# Designing an antibody Fv against ribosomal protein eS27

The target is small ribosomal subunit protein eS27 from Pyrococcus abyssi: MALPRNVIPMPRSRFLRVKCIDCGNEQIVFSHPATRVRCNVCGATLVEPTGGKGIIRAKILEVLE

The starting Fv, with heavy (H:) and light (L:) chains each numbered sequentially: VH: QITLKESGPTLVKPTQTLTLTCTVSGFSLTSDLVHWIRQPPGKALEWLGVIFTNGGTKYNAAFMSRLTITKDNSKNQVVLTMNNMDPVDTATYYCARTLDPSRAFAYWGQGTLVTVSS VL: DIQMTQSPSSLSASVGDRVTITCKASQDVEFFLAWYQQKPGKAPKLLIYDGSKRQTGVPDRFSGSGYGTDFTFTISSLQPEDIATYFCQQGYSGVKTFGQGTKLEIK

Predicted starting complex, target first:
Amino acid sequence: MALPRNVIPMPRSRFLRVKCIDCGNEQIVFSHPATRVRCNVCGATLVEPTGGKGIIRAKILEVLE
Amino acid sequence: QITLKESGPTLVKPTQTLTLTCTVSGFSLTSDLVHWIRQPPGKALEWLGVIFTNGGTKYNAAFMSRLTITKDNSKNQVVLTMNNMDPVDTATYYCARTLDPSRAFAYWGQGTLVTVSS
Amino acid sequence: DIQMTQSPSSLSASVGDRVTITCKASQDVEFFLAWYQQKPGKAPKLLIYDGSKRQTGVPDRFSGSGYGTDFTFTISSLQPEDIATYFCQQGYSGVKTFGQGTKLEIK
């Protein structure tokens, strides 16, 4: 089951295991990316950068440290 | 400017194979996804499938036994092949690209009506 | 698949009227919801994405709201050029699905 999108408080950064909603690929991403993070398989955007906490465009499976 | 254009036959006989080509411009098939969507006359749009940047595909389960999507990145072409056409497959066929990252379709080809009839 | 159900299936309104169309998803689609306008013989035109954001070039009279399963599309003051079919689309799942459409006519 996917975690809520608000599981990551600002300004703390985390690594996340996410699932691409388009192809189902699981991938570790950074919560505060400097650039757009894309799925390694399908190319879909997983995290949209904002200058701080990114907008997560994938299903969050696990918060990592 | 981003454009997509469908080309191929407009009349297909039952049991024949449909082949449609989507020619794209203004973006690269190595960085963006192309989807196929159809609309039977007077009915809702039906998503058919997508080809990923790496060449993998995902298909609507209702069509996956007879549907193949391929691409040629250097020619900017995405090809839809649908086997064993039936009159119920009569529809306007579109290729389309989403507005990244919203997964909404901002870019559509003009569409091509394919009629399946004896 | 996620089913998208629109209400009403058709409606008739006067120029200047406020028009509201609803879309209900069979399961939670979060904010991954888009609205389209389609005129006869033309490809769909994206109006609203992410539930409430207007696409570039779309007039202010078009708006969207909602999150999760229940979404609303509004035309604040109907214009003659707004005669079209309107439909929603979820982008939450890998298999995209569309509402059946609402045919809008002007009295």

Every structure and outcome here is computed, and none is measured.

## Trial 1

Problem: Is any binding penalty predicted from arginine in place of H:Lys58 and glutamate in place of H:Asp100?

Solution: Yes, a penalty, so the starting design remains the current lead. In CDR-H3, H:Asp100 forms salt bridges with target Arg36 and Arg38 and hydrogen-bonds to Thr45, while H:Lys58 in CDR-H2 only grazes target Asp22. Both mutations preserve charge, but the variant cannot be placed reliably on the target, leaving the cause open.

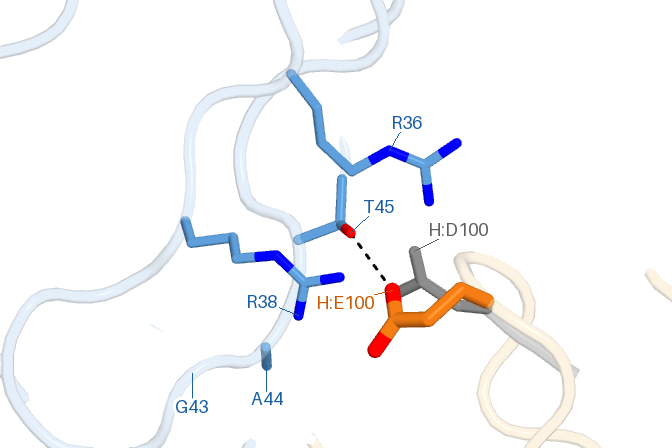
Glutamate (orange) in place of H:Asp100 (gray), with target Arg36, Arg38 and Thr45 (blue). Throughout, dashed lines are the polar contacts of just the one model drawn; a bond that most other predictions lack is treated as absent in the text.

## Trial 2

Problem: Do histidine in place of H:Phe52, serine in place of H:Pro101 and glycine in place of H:Arg103 improve predicted binding, or are they a liability?

Solution: They are a liability. H:Phe52 rests against target Asp22, Cys23 and Cys42, and H:Pro101 against target Thr45, Glu48 and Arg57. H:Arg103 touches target Ile21, pairs with Asp22 and hydrogen-bonds to the Thr45 and Arg57 backbones. No trustworthy pose emerges, though lost side-chain contacts and a floppier CDR-H3 are plausible causes.

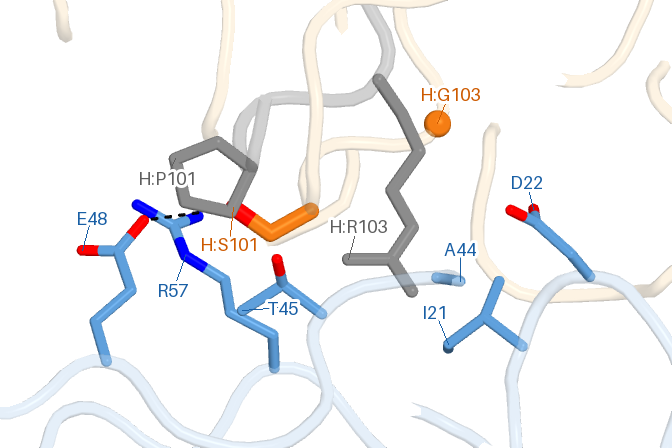
Serine in place of H:Pro101 and glycine in place of H:Arg103, with target Asp22, Thr45 and Arg57.

## Trial 3

Problem: Up, down or flat: predicted binding with methionine in place of H:Leu33 and arginine in place of H:Lys58?

Solution: Flat, and neither is kept. In CDR-H1, leucine skims target Cys42, Gly43 and Ala44, whereas methionine packs against target Asp22, Cys42 and Ala44. H:Arg58 reaches target Cys23 and bonds to the Asp22 backbone. Losses elsewhere, including the bond from H:Arg103 to target Thr45, may offset these gains.

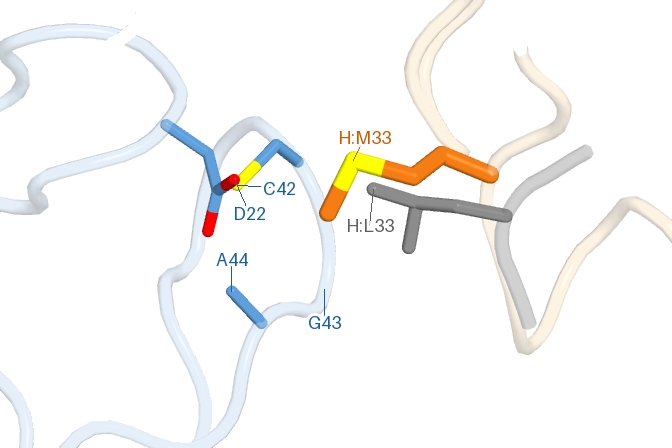
Methionine in place of H:Leu33, with target Asp22, Cys42 and Ala44.

## Trial 4

Problem: Is modelled binding tighter or looser with histidine in place of H:Arg103 and tryptophan in place of L:Glu30?

Solution: Looser. Both original residues form salt bridges, H:Arg103 with target Asp22 and L:Glu30, in CDR-L1, with target Arg5. Shorter, mostly neutral histidine probably cannot reproduce arginine's contacts, but the variant's placement is uncertain and either mutation could be responsible.

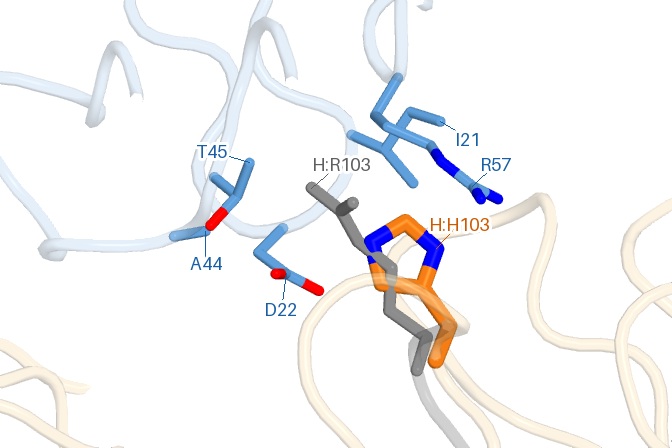
Histidine in place of H:Arg103, with target Ile21, Asp22 and Arg57.

## Trial 5

Problem: Give a verdict on alanine in place of H:Thr53 and glutamine in place of H:Asp100: tighter, looser or the same predicted binding?

Solution: Looser. H:Thr53 in CDR-H2 holds target Cys42 through packing and both backbone and side-chain hydrogen bonds. Alanine lacks its hydroxyl, and glutamine lacks the charge that suits target Arg36 and Arg38. Either loss could matter, although there is no dependable pose to check.

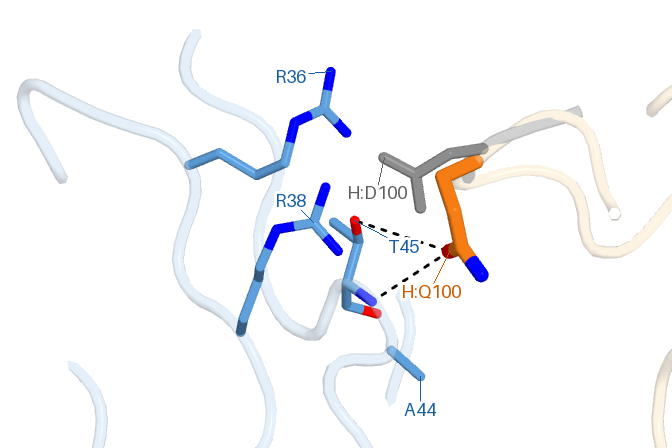
Glutamine in place of H:Asp100, with target Arg36, Arg38 and Thr45.

## Trial 6

Problem: Would you expect glutamine in place of H:Ser31, tyrosine in place of L:Glu30 and arginine in place of L:Gly94 to destabilise the complex?

Solution: No, predicted stability stays about the same, and the current lead stands. H:Ser31 and L:Gly94 bond to target Arg38 and Ile21, respectively, through backbone atoms that other residues could also supply. Tyrosine cannot keep the salt bridge to target Arg5, suggesting it is dispensable, but the new geometry is too uncertain to interpret.

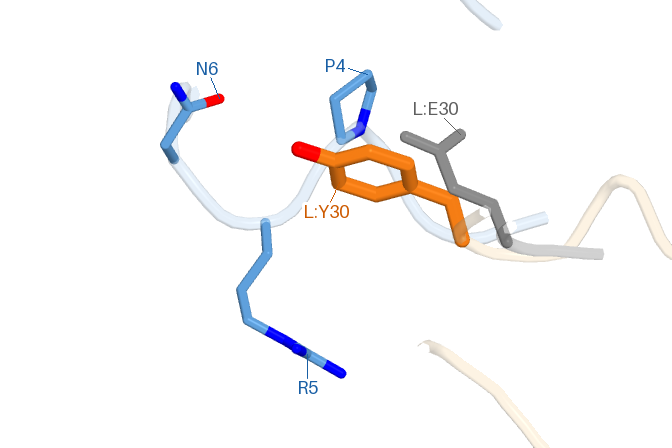
Tyrosine in place of L:Glu30, with target Pro4, Arg5 and Asn6.

## Trial 7

Problem: Is there any computed binding penalty from glutamate in place of H:Pro101 and alanine in place of L:Gly94?

Solution: None, and no bonus either, so neither is kept. H:Glu101 gains a backbone hydrogen bond to target Arg57 but packs only against the like-charged Glu48. In CDR-L3, L:Ala94 trades the bond to target Ile21 for contact with Asp22. Nearby, a salt bridge to target Arg36 disappears and another forms to Arg38. The exchanges seem to cancel.

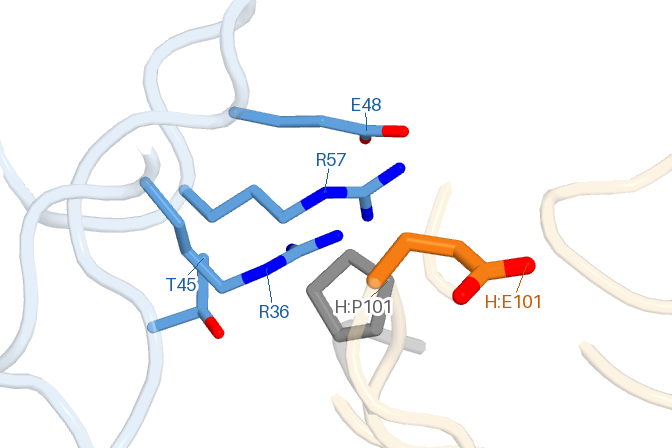
Glutamate in place of H:Pro101, with target Glu48 and Arg57.

## Trial 8

Problem: Do tyrosine in place of H:Ser31 and leucine in place of H:Arg103 improve modelled binding, or are they a liability?

Solution: They are a liability. Leucine's nonpolar side chain can neither pair with target Asp22 nor bond to the Thr45 and Arg57 backbones. That is a plausible cause, but without a reliable pose, harm from tyrosine near target Arg38 cannot be excluded.

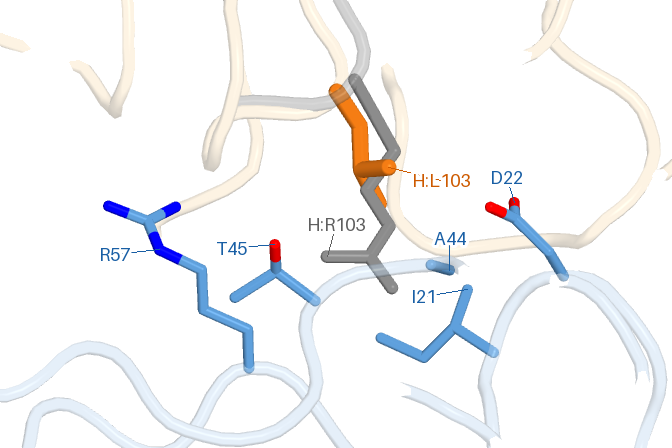
Leucine in place of H:Arg103, with target Asp22, Thr45 and Arg57.

## Trial 9

Problem: Up, down or flat: computed binding with tyrosine in place of H:Asp32 and methionine in place of L:Tyr92?

Solution: Up, and this becomes the current lead. H:Asp32 has no steady target contact, and its replacement merely brushes target Arg38. L:Met92 gives up tyrosine's packing against target Lys59 for a faint touch on Ile21. Elsewhere, H:Leu33 settles onto target Cys42 and L:Glu30 loses its salt bridge. These contacts do not readily explain the gain.

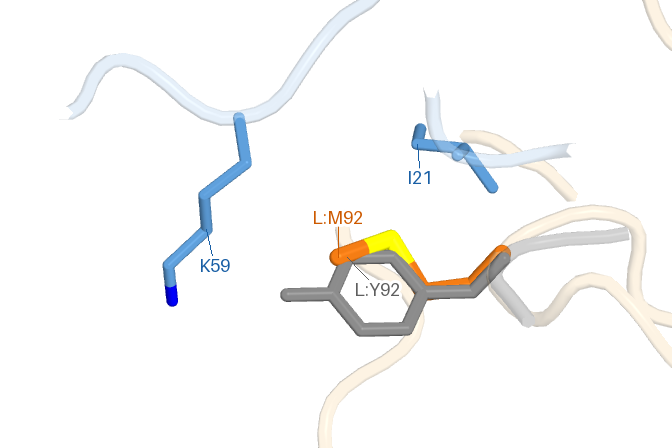
Methionine in place of L:Tyr92, with target Ile21 and Lys59.

## Trial 10

Problem: Is predicted binding tighter or looser with glycine in place of H:Pro101, glutamine in place of H:Arg103 and tyrosine in place of L:Met92?

Solution: Neither, really, so the current lead stays. Glycine surrenders most of proline's packing. Glutamine loses arginine's bonds to the target backbone but hydrogen-bonds to target Asp22 and touches Ile21. The restored tyrosine regains target Lys59, and L:Glu30 again pairs with target Arg5, which may compensate.

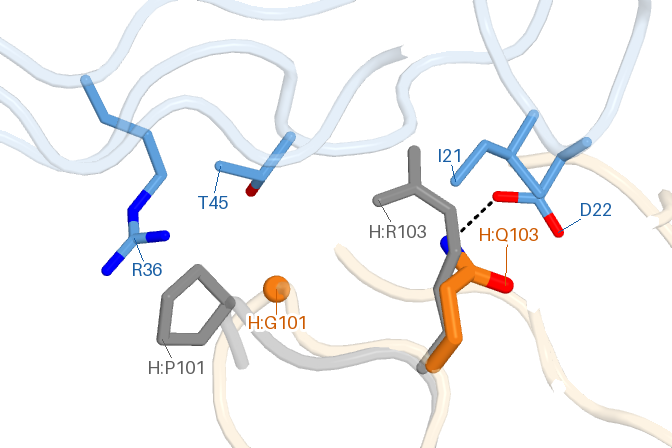
Glutamine in place of H:Arg103 and glycine in place of H:Pro101, with target Asp22 and Thr45 and the old binder overlaid on the new pose.

## Trial 11

Problem: Give a verdict on phenylalanine in place of H:Tyr32 and proline in place of H:Arg103: tighter, looser or the same modelled binding?

Solution: Looser. Either aromatic ring only grazes target Arg38. Proline, however, loses the salt bridge to target Asp22 and the bonds to the target backbone, retaining just a slight touch on Arg57. It is therefore the likelier cause.

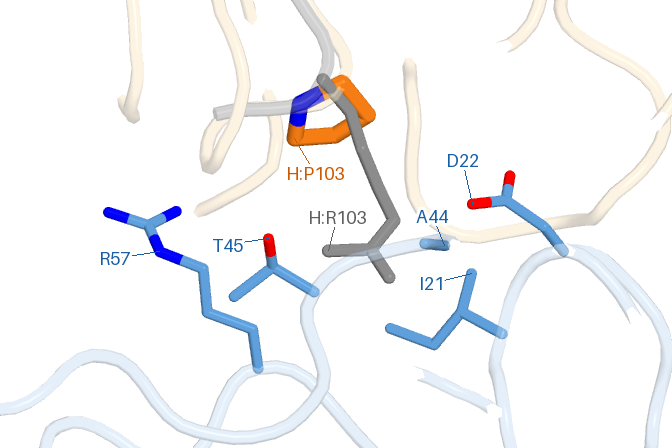
Proline in place of H:Arg103, with target Asp22, Thr45 and Arg57.

## Trial 12

Problem: Is any binding penalty predicted from tyrosine in place of H:Pro101 and serine in place of L:Glu30?

Solution: None; it is a bonus, and both enter the current lead. H:Tyr101 keeps proline's contacts with target Thr45, Glu48 and Arg57 and extends to Arg36 and Pro49. Neither L:Glu30 nor its replacement steadily touches the target here, so the broad ring probably supplies the gain. The improvement comes even though H:Asp100 loses its salt bridge to target Arg38.

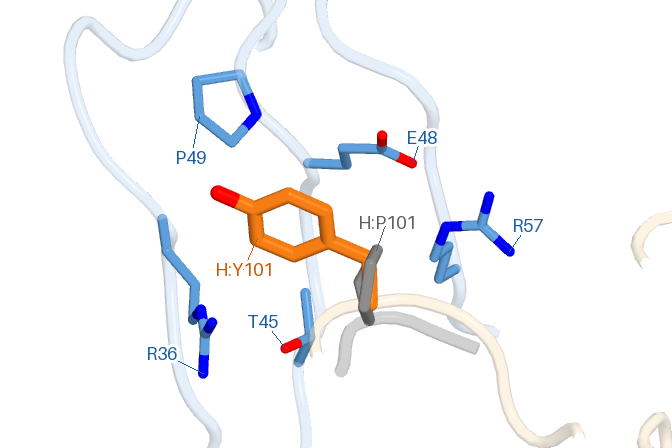
Tyrosine in place of H:Pro101, with target Arg36, Thr45, Glu48, Pro49 and Arg57.

## Trial 13

Problem: Would you expect arginine in place of H:Lys58, glutamate in place of H:Asp100 and alanine in place of L:Gly94 to destabilise the complex?

Solution: No, it is predicted to be stabilised, and all three join the current lead. H:Arg58 bonds to the backbone of target Asp22. H:Glu100 keeps the salt bridge to target Arg36, adding packing and a backbone hydrogen bond there. L:Ala94 touches target Asp22 while preserving the bond to Ile21. The same heavy-chain pair hurts in Trial 1, so the difference presumably lies in the alanine or the mutations adopted since.

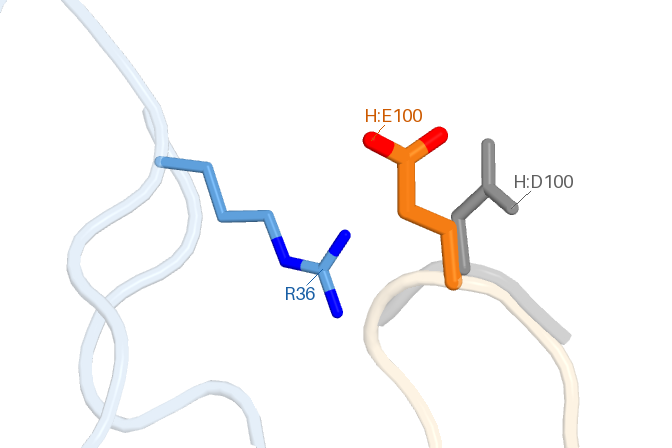
Glutamate in place of H:Asp100, with target Arg36.

## Trial 14

Problem: Do valine in place of H:Phe52, leucine in place of H:Tyr101 and alanine in place of L:Phe32 improve predicted binding, or are they a liability?

Solution: They are a large liability. H:Val52 keeps target Cys42 but loses Cys23, H:Leu101 no longer packs against target Pro49 or Arg57, and L:Ala32 also lets go of target Arg57. Removing three aromatic rings probably leaves too little surface in contact, though their shares cannot be separated.

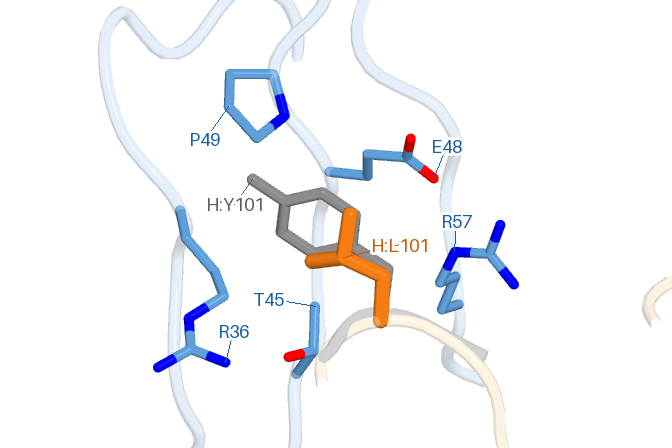
Leucine in place of H:Tyr101, with target Arg36, Pro49 and Arg57.

## Trial 15

Problem: Up, down or flat: modelled binding with lysine in place of H:Arg103 and leucine in place of L:Met92?

Solution: Down. Lysine still touches target Ile21 and pairs with Asp22, but loses the bonds that arginine's branched tip makes to the Thr45 and Arg57 backbones. Leucine gains packing against target Lys59. Charge alone seems insufficient here, although Trial 10 tolerates losing those bonds in another setting, and the leucine may contribute.

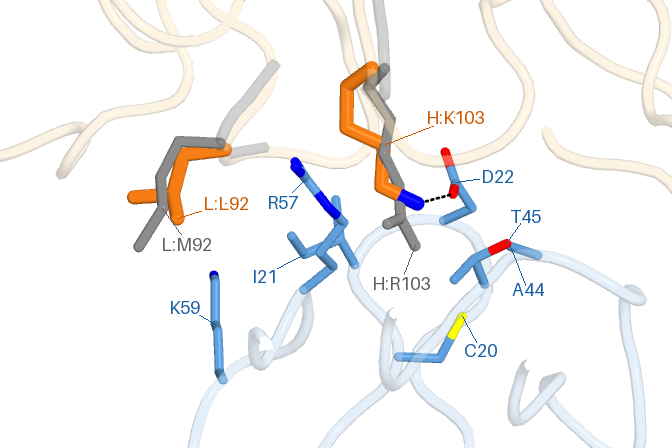
Lysine in place of H:Arg103 and leucine in place of L:Met92, with target Asp22, Thr45, Arg57 and Lys59.

## Trial 16

Problem: Is computed binding tighter or looser with tyrosine in place of H:Phe52 and isoleucine in place of H:Thr53?

Solution: Much looser. Tyrosine preserves the ring's packing and adds a bond to the backbone of target Asp22. Isoleucine still touches target Cys42 and Gly43 but loses threonine's hydrogen bonds to Cys42, and H:Leu33 sheds much of its packing. The missing threonine hydroxyl is a likely cause, though the added bulk of either residue could disturb the fit.

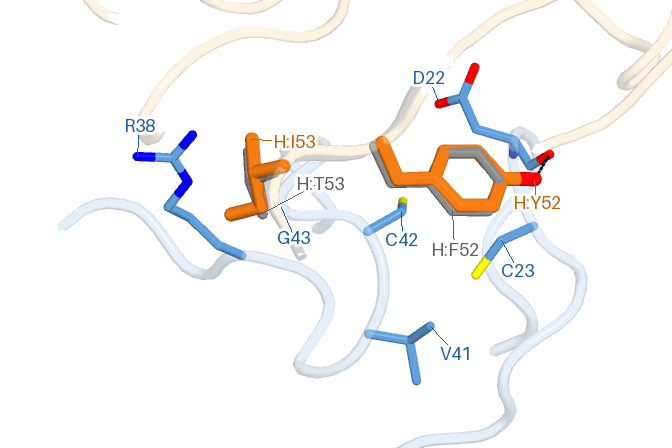
Tyrosine in place of H:Phe52 and isoleucine in place of H:Thr53, with target Asp22, Cys23, Cys42 and Gly43.

## Trial 17

Problem: Give a verdict on methionine in place of H:Leu33 and glutamate in place of H:Tyr101: tighter, looser or the same predicted binding?

Solution: Much looser. Glutamate makes a backbone bond to target Arg57, but tyrosine's wide footprint shrinks to the like-charged target Glu48. Methionine keeps leucine's contacts except target Gly43, while H:Ser31 loses its bond to target Arg38. Since methionine is tolerated in Trial 3, losing the ring is the stronger suspect.

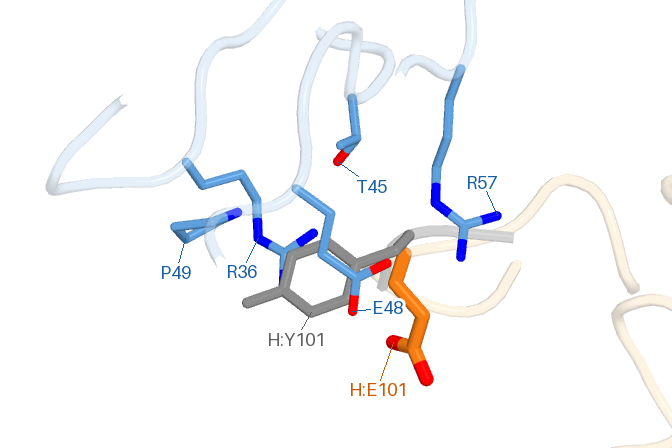
Glutamate in place of H:Tyr101, with target Glu48, Pro49 and Arg57.

## Trial 18

Problem: Would you expect methionine in place of H:Leu33 and proline in place of H:Tyr101 to destabilise the complex?

Solution: Yes, it is predicted to be greatly destabilised. Proline cannot match tyrosine's reach to target Arg36 and Pro49. Methionine again misses target Gly43, and H:Thr53 exchanges its bonds to target Cys42 for one to Val41. This supports a role for the ring, but methionine is present in both this trial and Trial 17 and may share the blame.

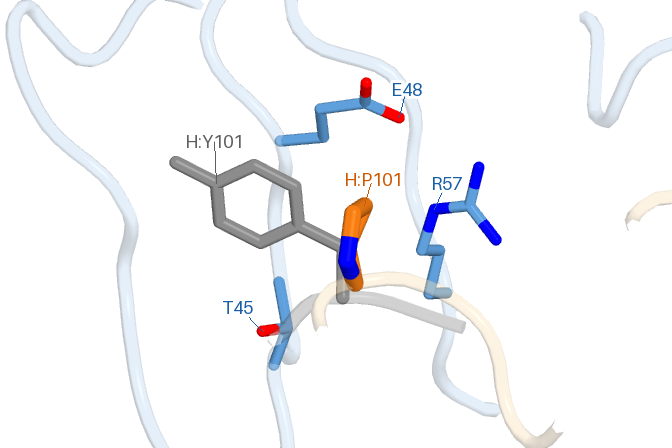
Proline in place of H:Tyr101, with target Thr45, Glu48 and Arg57 and the old binder overlaid on the new pose.

## The best design

The overall best is the design from Trial 13: VH: QITLKESGPTLVKPTQTLTLTCTVSGFSLTSYLVHWIRQPPGKALEWLGVIFTNGGTRYNAAFMSRLTITKDNSKNQVVLTMNNMDPVDTATYYCARTLEYSRAFAYWGQGTLVTVSS VL: DIQMTQSPSSLSASVGDRVTITCKASQDVSFFLAWYQQKPGKAPKLLIYDGSKRQTGVPDRFSGSGYGTDFTFTISSLQPEDIATYFCQQGMSAVKTFGQGTKLEIK

It carries H:Tyr32 and L:Met92 from Trial 9, H:Tyr101 and L:Ser30 from Trial 12, and H:Arg58, H:Glu100 and L:Ala94 from Trial 13. It is predicted to be far better than the start, with moderate confidence in the modelled interface.

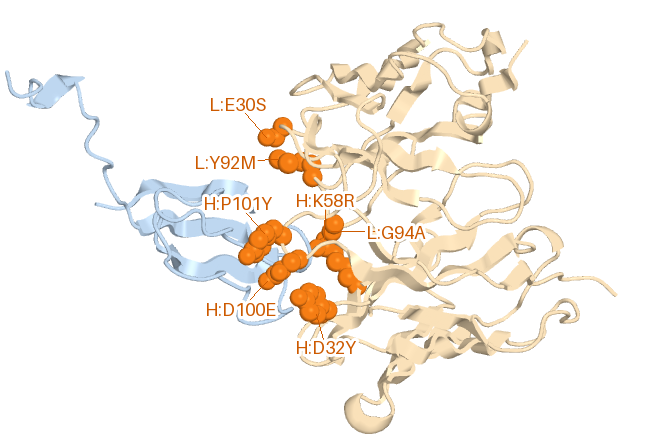
The whole final complex, with the target pale blue, the binder pale orange and side chains that differ from the start as orange spheres.

## What this target wants

The predictions favor an interface carried mainly by the heavy chain. In CDR-H3, they favor an acid, H:Glu100, beside target Arg36, and a broad aromatic, H:Tyr101, spanning target Arg36, Thr45, Glu48, Pro49 and Arg57. H:Arg103 supplies both a charge for target Asp22 and hydrogen bonds to the target backbone.

Around target Cys42, they favor nonpolar packing from H:Leu33 and H:Phe52 alongside the small, hydroxyl-bearing H:Thr53. H:Arg58, L:Ala94 and L:Lys96 surround target Asp22, while the ring of L:Phe32 and the charge of L:Asp50 meet target Arg57.

They disfavor combinations that strip the interface's aromatic rings, remove the hydroxyl of H:Thr53 or replace H:Arg103, where only a glutamine-containing variant breaks even. Each preference is inferred from grouped mutations, and even charge-preserving changes can fare differently as their neighbours change.